A binder for methylmalonyl-CoA epimerase from Actinomycetota faces a chemically mixed surface. At the site considered here, helices, strands and glycine-rich loops set aromatic rings and methionines among acidic and basic side chains. The problem is to cover the greasy parts without stranding the polar ones, which give up water when another protein arrives.

Target sequence: MNIRRVNHLGIVVHDLDKAMRSFTDNLGLELDHIERYGDELDIAFLPCGETLVELIKPLTDRGFNAHYLRQQGPGIQHVAFEVDDLEAALEELAARGVEPMGDAPMPGAGGTRIAFLDPKAFGGILVELCEQIS

Starting nanobody: QVQLVESGGGLVQAGGTLKLSCAASGSISSFFESAWYRQAPGKQRELVASIYWDGSTEYADSVKGRFTISKDNAENTLYLRMNSLKPEDTAVYYCKAEVDNGLRTRDYWGQGTQVTVSS

In silico complex, binder last:
């Protein structure tokens, strides 16, 4: 597989507005937009060079993001790597015994297709692969 | 699509032990959360124990120290070992899987297995 870049860091937060202001006021990052993903997440996109800072507010108490927030508090919950061909990458990973989490690939935020990978293959770190569609 | 089938329920005397099993049709290692719930007649279904993708666990206060949740990824099976059973543990026990692909969650439930604890 060909890894193009680190696409984003997923940072889970309690209060999206407060977090956005922290990054914009203190680091000078600019908000690109906010996206609601289903009824599960609000996501703020803050570009930083070729990488996005994604601030993520869970809207429910379920799933990886809400669980991380309950157990660890706010923080970097995952890193996403951009690939050219998500299906081909998943096939290569399957041959190495690395499985995706849940139903994958699936539509992601920001015009992507995504797969989260079993964190046991990464020492407990949650890794995302994404393919930019648009 | 995930199918879950519970087994191991039955009648046991107070103070006894049971081990429940839940066979999954998919890879249990890909589940965000695997859990046991129970429902006594006339009561709401309640969480008993959860095991998460990272191996961390949660227990209801009423079962802490008596029950142990575990999973076997190679056998695609979730377990609940129940020690020091009490009559109030009598319920239908359900296996639940929460599948999370990072952005969206989906729940799957088994049909349940009856546990009866006689006094």
């Amino acid at each position: 597989m060909n890894i193009r870049r680190v696409n984003h860091l997923g940072i889970v937060v309690h209060d999206l507005d407060k977090a956005m202001r922290s990054f914009t006021d203190n680091l000078g990052l600019e908000l690109d937009h906010i996206e609601r993903y289903g009824d599960e997440l609000d996501i703020a996109f803050l570009p930083c060079g070729e990488t996005l800072v994604e601030l993520i507010k869970p809207l429910t108490d379920r799933g990886f993001n809400a669980h991380y927030l309950r157990q660890q508090g706010p923080g970097i919950q995952h890193v996403a790597f951009e690939v050219d061909d998500l299906e081909a990458a998943l096939e290569e990973l399957a041959a190495r015994g690395v499985e995706p989490m849940g139903d994958a690939p699936m539509p992601g935020a920001g015009g992507t297709r995504i797969a989260f990978l079993d964190p046991k293959a990464f020492g407990g770190i949650l890794v995302e692969l994404c393919e930019q569609i648009s | 699509q995930v199918q879950l089938v519970e087994s191991g329920g039955g009648l046991v005397q107070a103070g006894g032990t049971l081990k429940l099993s839940c066979a999954a049709s998919g890879s249990i290692s890909s589940f965000f959360e695997s859990a046991w719930y129970r429902q006594a007649p006339g009561k709401q279904r309640e969480l008993v124990a959860s095991i998460y993708w990272d191996g961390s666990t949660e227990y209801a206060d009423s079962v802490k120290g008596r029950f142990t949740i575990s999973k076997d990824n190679a056998e695609n099976t979730l377990y609940l070992r129940m020690n020091s059973l009490k009559p109030e543990d009598t319920a239908v026990y359900y296996c639940k899987a929460e599948v999370d692909n990072g952005l969206r969650t989906r729940d799957y439930w088994g049909q349940g297995t009856q546990v009866t604890v006689s006094s």

Residues are numbered sequentially along each chain, without an antibody numbering scheme. All structures and outcomes here were computational predictions, with nothing measured at the bench. Each variant was built on and compared with the parent sequence, the best design up to that point. The starting nanobody could not be placed on the target with confidence.

## Variant 1: position 101

Changing the nanobody's Asn101 to Tyr, in its third binding loop (CDR3), ranked lower than the parent sequence. A small amide became a large aromatic ring, but neither version had a reliable binding geometry, so no contact could explain the drop.

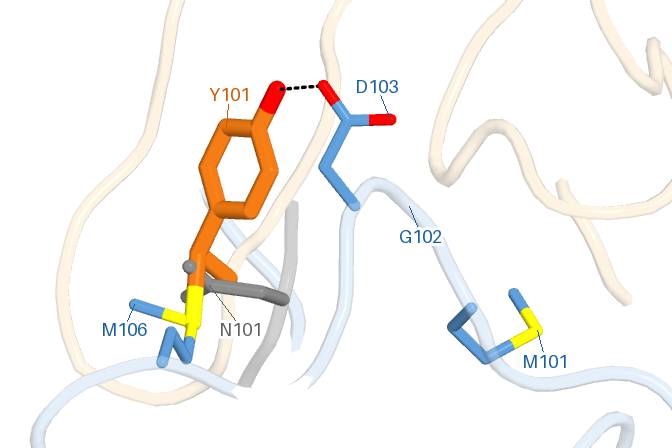
Asn101 to Tyr near target Met101, Asp103 and Met106, with the old side chain gray, the new one orange and target residues blue. Only one of the repeated predictions is pictured each time, with dashes for its possible hydrogen bonds; only those that persist from model to model count as bonds in the text.

## Variant 2: positions 100 and 103

Two CDR3 substitutions, Asp100 to Ser and Leu103 to Phe, left the ranking about level. They removed a negative charge and enlarged a hydrophobic side chain, but the nanobody's placement stayed uncertain. Neither was kept.

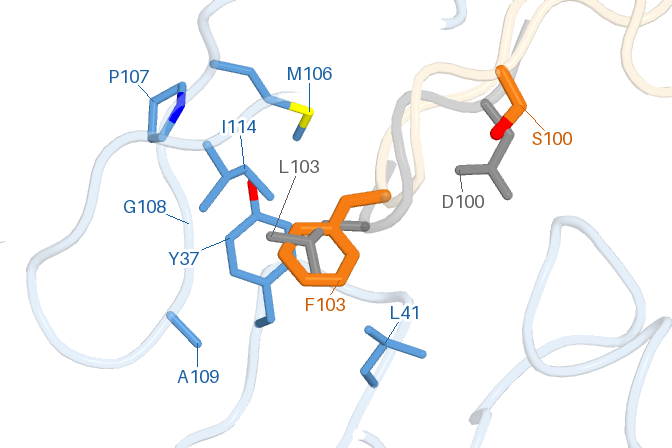
Asp100 to Ser and Leu103 to Phe, with target Tyr37, Leu41, Met106 and Ile114.

## Variant 3: positions 100 and 105

With Asp100 to His and Thr105 to Glu, the design ranked much as before. The pair effectively moved an acid along CDR3 without producing a dependable pose, and was set aside.

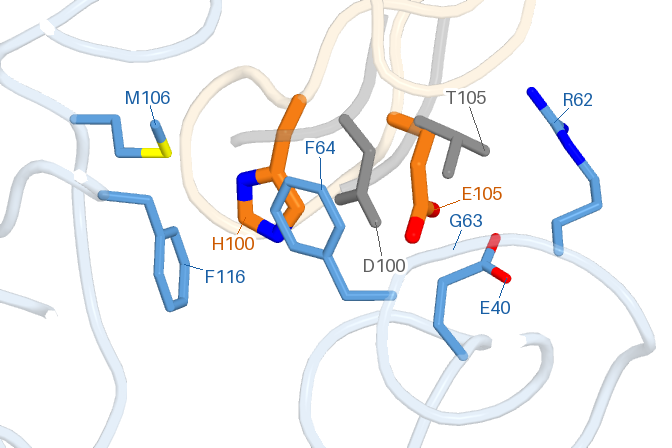
Asp100 to His and Thr105 to Glu, with target Glu40, Arg62 and Phe64.

## Variant 4: position 104

Arg104 to Lys made no real difference to the ranking. This CDR3 substitution preserved the positive charge while offering fewer hydrogen bond donors. How the nanobody docked remained unresolved, and arginine stayed.

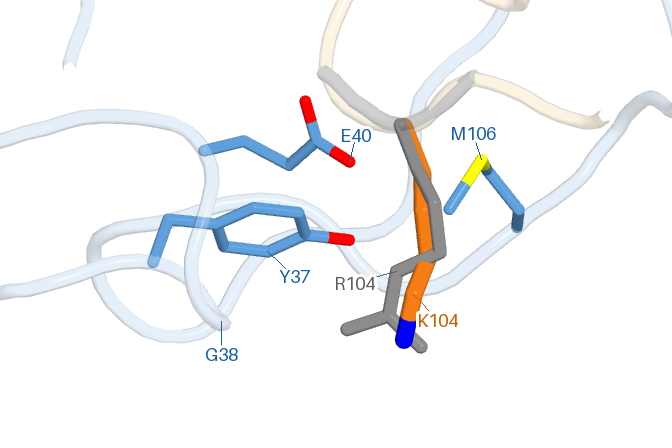
Arg104 to Lys beside target Tyr37, Gly38 and Glu40.

## Variant 5: positions 31 and 101

Phe31 to Ala in CDR1, together with Asn101 to Trp in CDR3, roughly tied with the parent sequence. One loop lost a ring and the other gained one, with no trustworthy interface to interpret. Both were dropped.

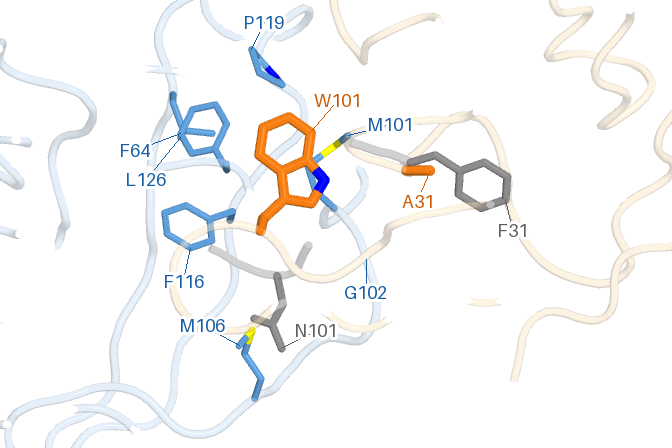
Phe31 to Ala and Asn101 to Trp, with target Phe64, Met101, Met106 and Phe116.

## Variant 6: position 56

In CDR2, Ser56 to Ile ranked about the same. Replacing a hydroxyl with a branched hydrocarbon did not settle the pose, so the starting design remained the parent sequence.

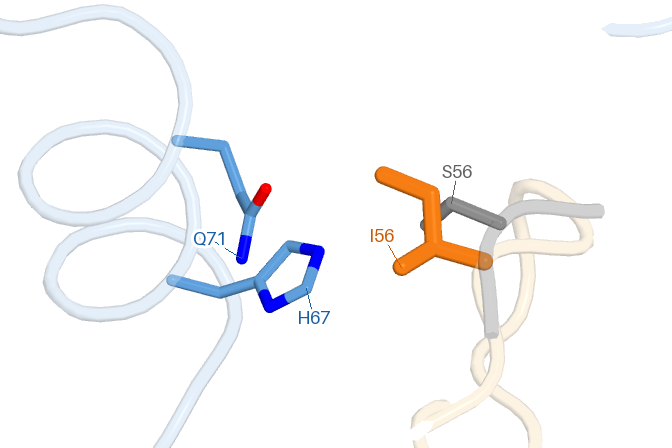
Ser56 to Ile near target His67 and Gln71.

## Variant 7: positions 100 and 102

The ranking fell with Asp100 to Thr and Gly102 to Arg. CDR3 became more positive and lost a flexible glycine, but without a credible pose the cause was unclear.

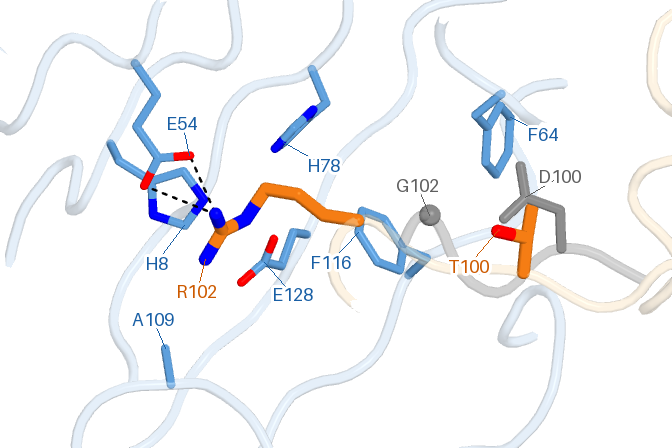
Asp100 to Thr and Gly102 to Arg, with target Glu54, Phe64, Phe116 and Glu128.

## Variant 8: position 105

Thr105 to Ser ranked higher and was carried forward. Removing one methyl group from CDR3 gave the first confident pose, in which the serine only grazed the target's Glu40, Arg62 and Gly63. A small hydroxyl is a reasonable neighbor for those charges, but such light contact did not explain the gain.

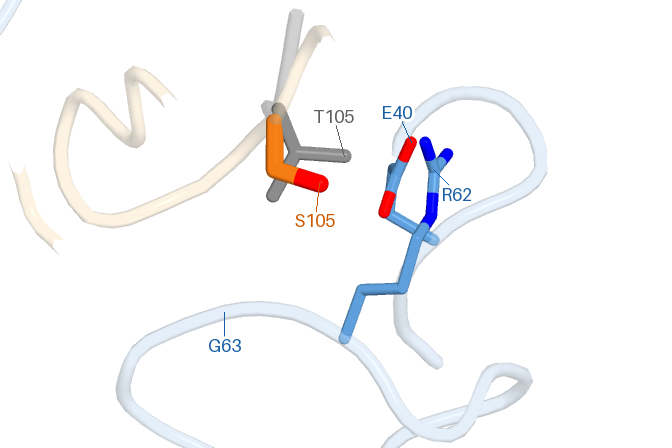
Thr105 to Ser beside target Glu40, Arg62 and Gly63.

## Variant 9: positions 53 and 56

Combining Trp53 to Tyr with Ser56 to Ile in CDR2 raised the ranking, and both joined the parent sequence.

The tryptophan had rested against the target's Phe64, His67, Met101 and Pro119, with a backbone hydrogen bond to Lys120. The smaller tyrosine retained just Phe64 and Pro119, both good partners for a ring. Isoleucine reached the target's Gln71, where serine had made no lasting contact. The nanobody's Asp54 also began packing against and hydrogen bonding to target His67. On the other side of the ledger, its Ser30 lost a backbone hydrogen bond to target Gly102, and its Lys96 moved near the like-charged target Arg62.

CDR2 may have fitted the helical part of the site better overall. Ser56 to Ile had been neutral alone, but in a parent sequence with no settled pose, so the credit could not be divided.

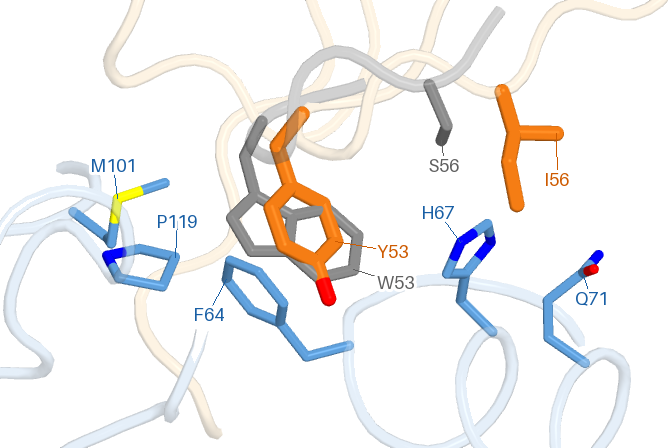
Trp53 to Tyr and Ser56 to Ile, with target Phe64, His67, Gln71 and Pro119.

## Variant 10: position 31

Phe31 to Asp ranked lower. The CDR1 phenylalanine had only brushed the target's Met101, and aspartate had no consistent partner. So small a contact loss was a thin explanation, though the ring may also have supported the loop's shape.

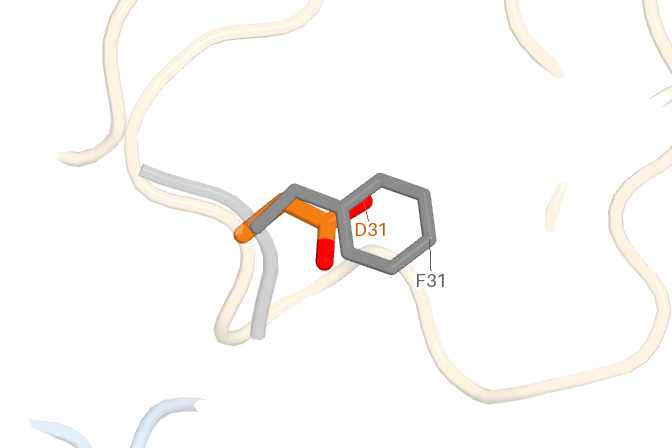
Close-up of Phe31 to Asp, with no target residue near enough to be drawn.

## Variant 11: positions 99 and 103

Val99 to Thr and Leu103 to Gly together ranked above the parent sequence and were adopted.

Threonine packed against the target's Gly102, just as the similarly shaped valine had. Leucine had lain against target Tyr37, Leu41, Gly108 and Ile114, whereas glycine only skimmed Tyr37, Gly38, Glu40 and Leu41.

Other contacts shifted too. The nanobody's Ser30 recovered its backbone bond to target Gly102, and its Asn101 packed against target Asp103. Its Glu98 lost contacts with target Arg62 and Gly63, its Gly102 lost a backbone bond to target Asn65, and its Asp100 came close to another acid, target Glu40. Glycine's flexibility may have let CDR3 settle differently, outweighing the lost hydrophobic packing, but neither substitution was tested alone.

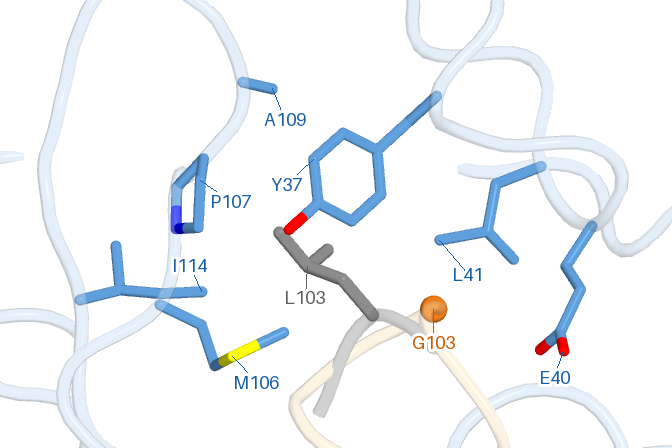
Leu103 to Gly, with target Tyr37, Glu40, Leu41 and Ile114.

## Variant 12: position 33

Glu33 to Ala moved the design higher and entered the parent sequence. Neither side chain at this CDR1 position held a contact with the target, so the interface offered no direct explanation. Removing the charge may have helped the neighboring loops.

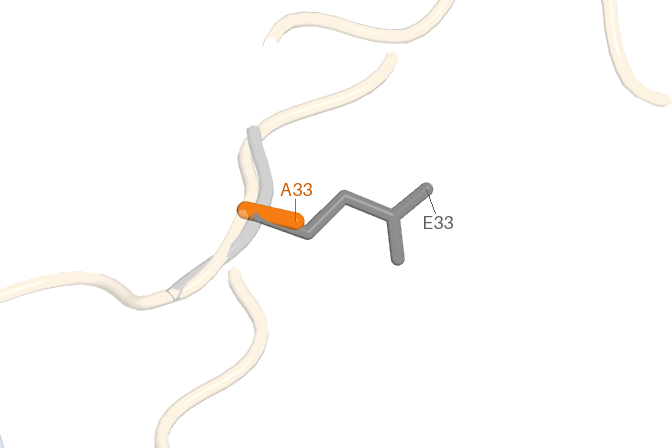
Close-up of Glu33 to Ala, with no target residue within drawing range.

## Variant 13: positions 32 and 103

Pairing Phe32 to Leu with Gly103 to Arg ranked far lower.

In CDR1, phenylalanine had covered the target's Gly63, Phe64 and His67, and leucine no longer reached His67. In CDR3, arginine replaced glycine's glancing contacts with packing on target Tyr37, Leu41 and Ile43 and a salt bridge to Glu54. The loop gained hydrogen bonds to target Arg62, Gly63 and Asn65. However, the nanobody's Asn101 and Arg104 lost theirs to target Asp103 and Tyr37, respectively, and its Ser105 stopped packing on target Arg62.

The lost ring, a CDR3 displaced by the bulky arginine, or both could have been responsible. A new salt bridge was no guarantee of stronger predicted binding.

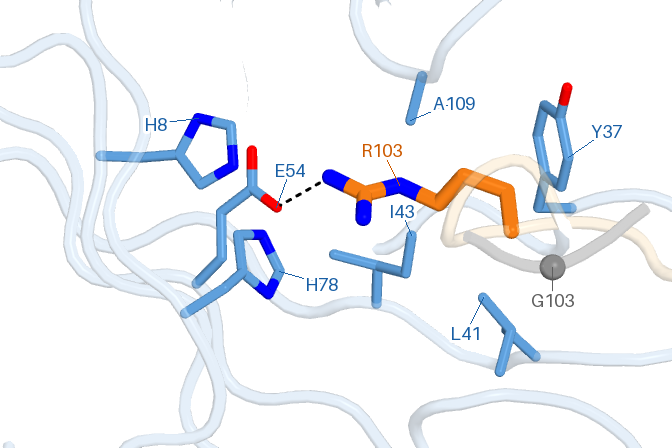
Gly103 to Arg among target Tyr37, Leu41, Ile43 and Glu54.

## Variant 14: positions 29 and 32

A CDR1 variant carrying Ser29 to Gly and Phe32 to Tyr came out lower.

Serine had lightly touched the target's Met101, Asp118 and Lys120, and glycine kept only the first two. Tyrosine preserved phenylalanine's packing and added a hydrogen bond to the backbone of target Gly63. The nanobody's Lys96 moved away from target Arg62, but its Tyr108 lost a hydrogen bond to target Asp103. That loss or a looser CDR1 might have outweighed the gains, though the contacts did not single out a cause.

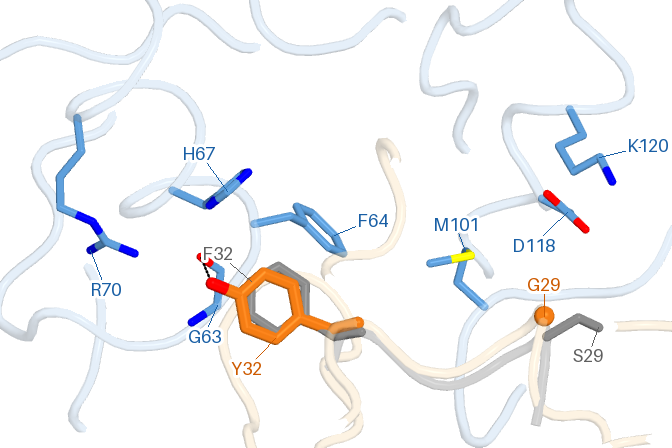
Ser29 to Gly and Phe32 to Tyr, with target Gly63, Phe64, His67, Met101 and Asp118.

## Variant 15: position 105

Ser105 to Thr, restoring the original residue, ranked about level and was not retained.

By now the serine hydrogen bonded to the target's Glu40 through both backbone and side chain, and packed on Arg62. Threonine kept these contacts, adding a hydrogen bond to Arg62 and packing on Glu40, while the nanobody's Arg104 met target Gly38. Either hydroxyl residue evidently fitted here, suggesting that serine's earlier advantage depended on the surrounding sequence.

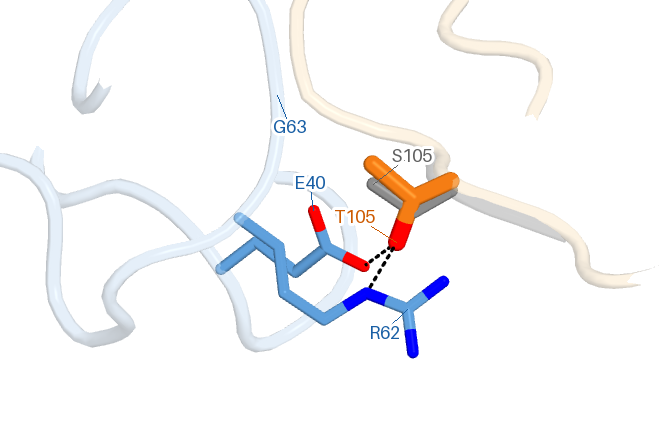
Ser105 to Thr beside target Glu40, Arg62 and Gly63.

## What the predictions favor

The best design was variant 12, which ranked far above the start and had a confidently predicted interface. It carried Glu33 to Ala, Trp53 to Tyr, Ser56 to Ile, Val99 to Thr, Leu103 to Gly and Thr105 to Ser.

Final nanobody: QVQLVESGGGLVQAGGTLKLSCAASGSISSFFASAWYRQAPGKQRELVASIYYDGITEYADSVKGRFTISKDNAENTLYLRMNSLKPEDTAVYYCKAETDNGGRSRDYWGQGTQVTVSS

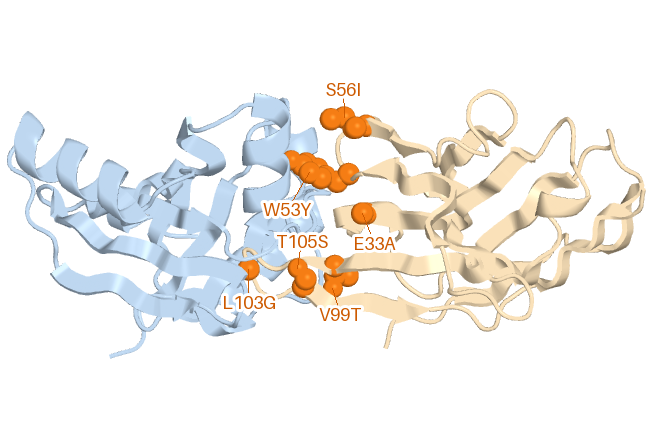
The final complex, with the target pale blue, the nanobody pale orange and side chains that differ from the start as orange spheres.

On the target's helical patch, the predictions favor aromatic cover. The nanobody's Phe32, Tyr52 and Tyr53 together covered target Phe64, His67 and Pro119. Beside them, its Asp54 hydrogen bonded to target His67 and its Ile56 packed on target Gln71.

Elsewhere the favored partners are polar. Target Arg62 formed salt bridges with the nanobody's Glu98 and Asp107, while target Glu40 suited a serine or threonine at nanobody position 105. The nanobody's Arg104 packed against and hydrogen bonded to target Tyr37. The target's Gly102–Asp103 loop took hydrogen bonds from the nanobody's Ser30, Asn101 and Tyr108. Two like-charge pairings remained, nanobody Lys96 near target Arg62 and nanobody Asp100 near target Glu40, so the fit was imperfect.

Within the nanobody, the predictions favor alanine over glutamate at 33 and disfavor aspartate at 31. More tentatively, since these substitutions came in pairs, they favor keeping Phe32 and a small residue at 103, and avoiding arginine there. Extra contacts are best avoided when they come at the cost of the existing hydrogen bonds to target Asp103 and Tyr37.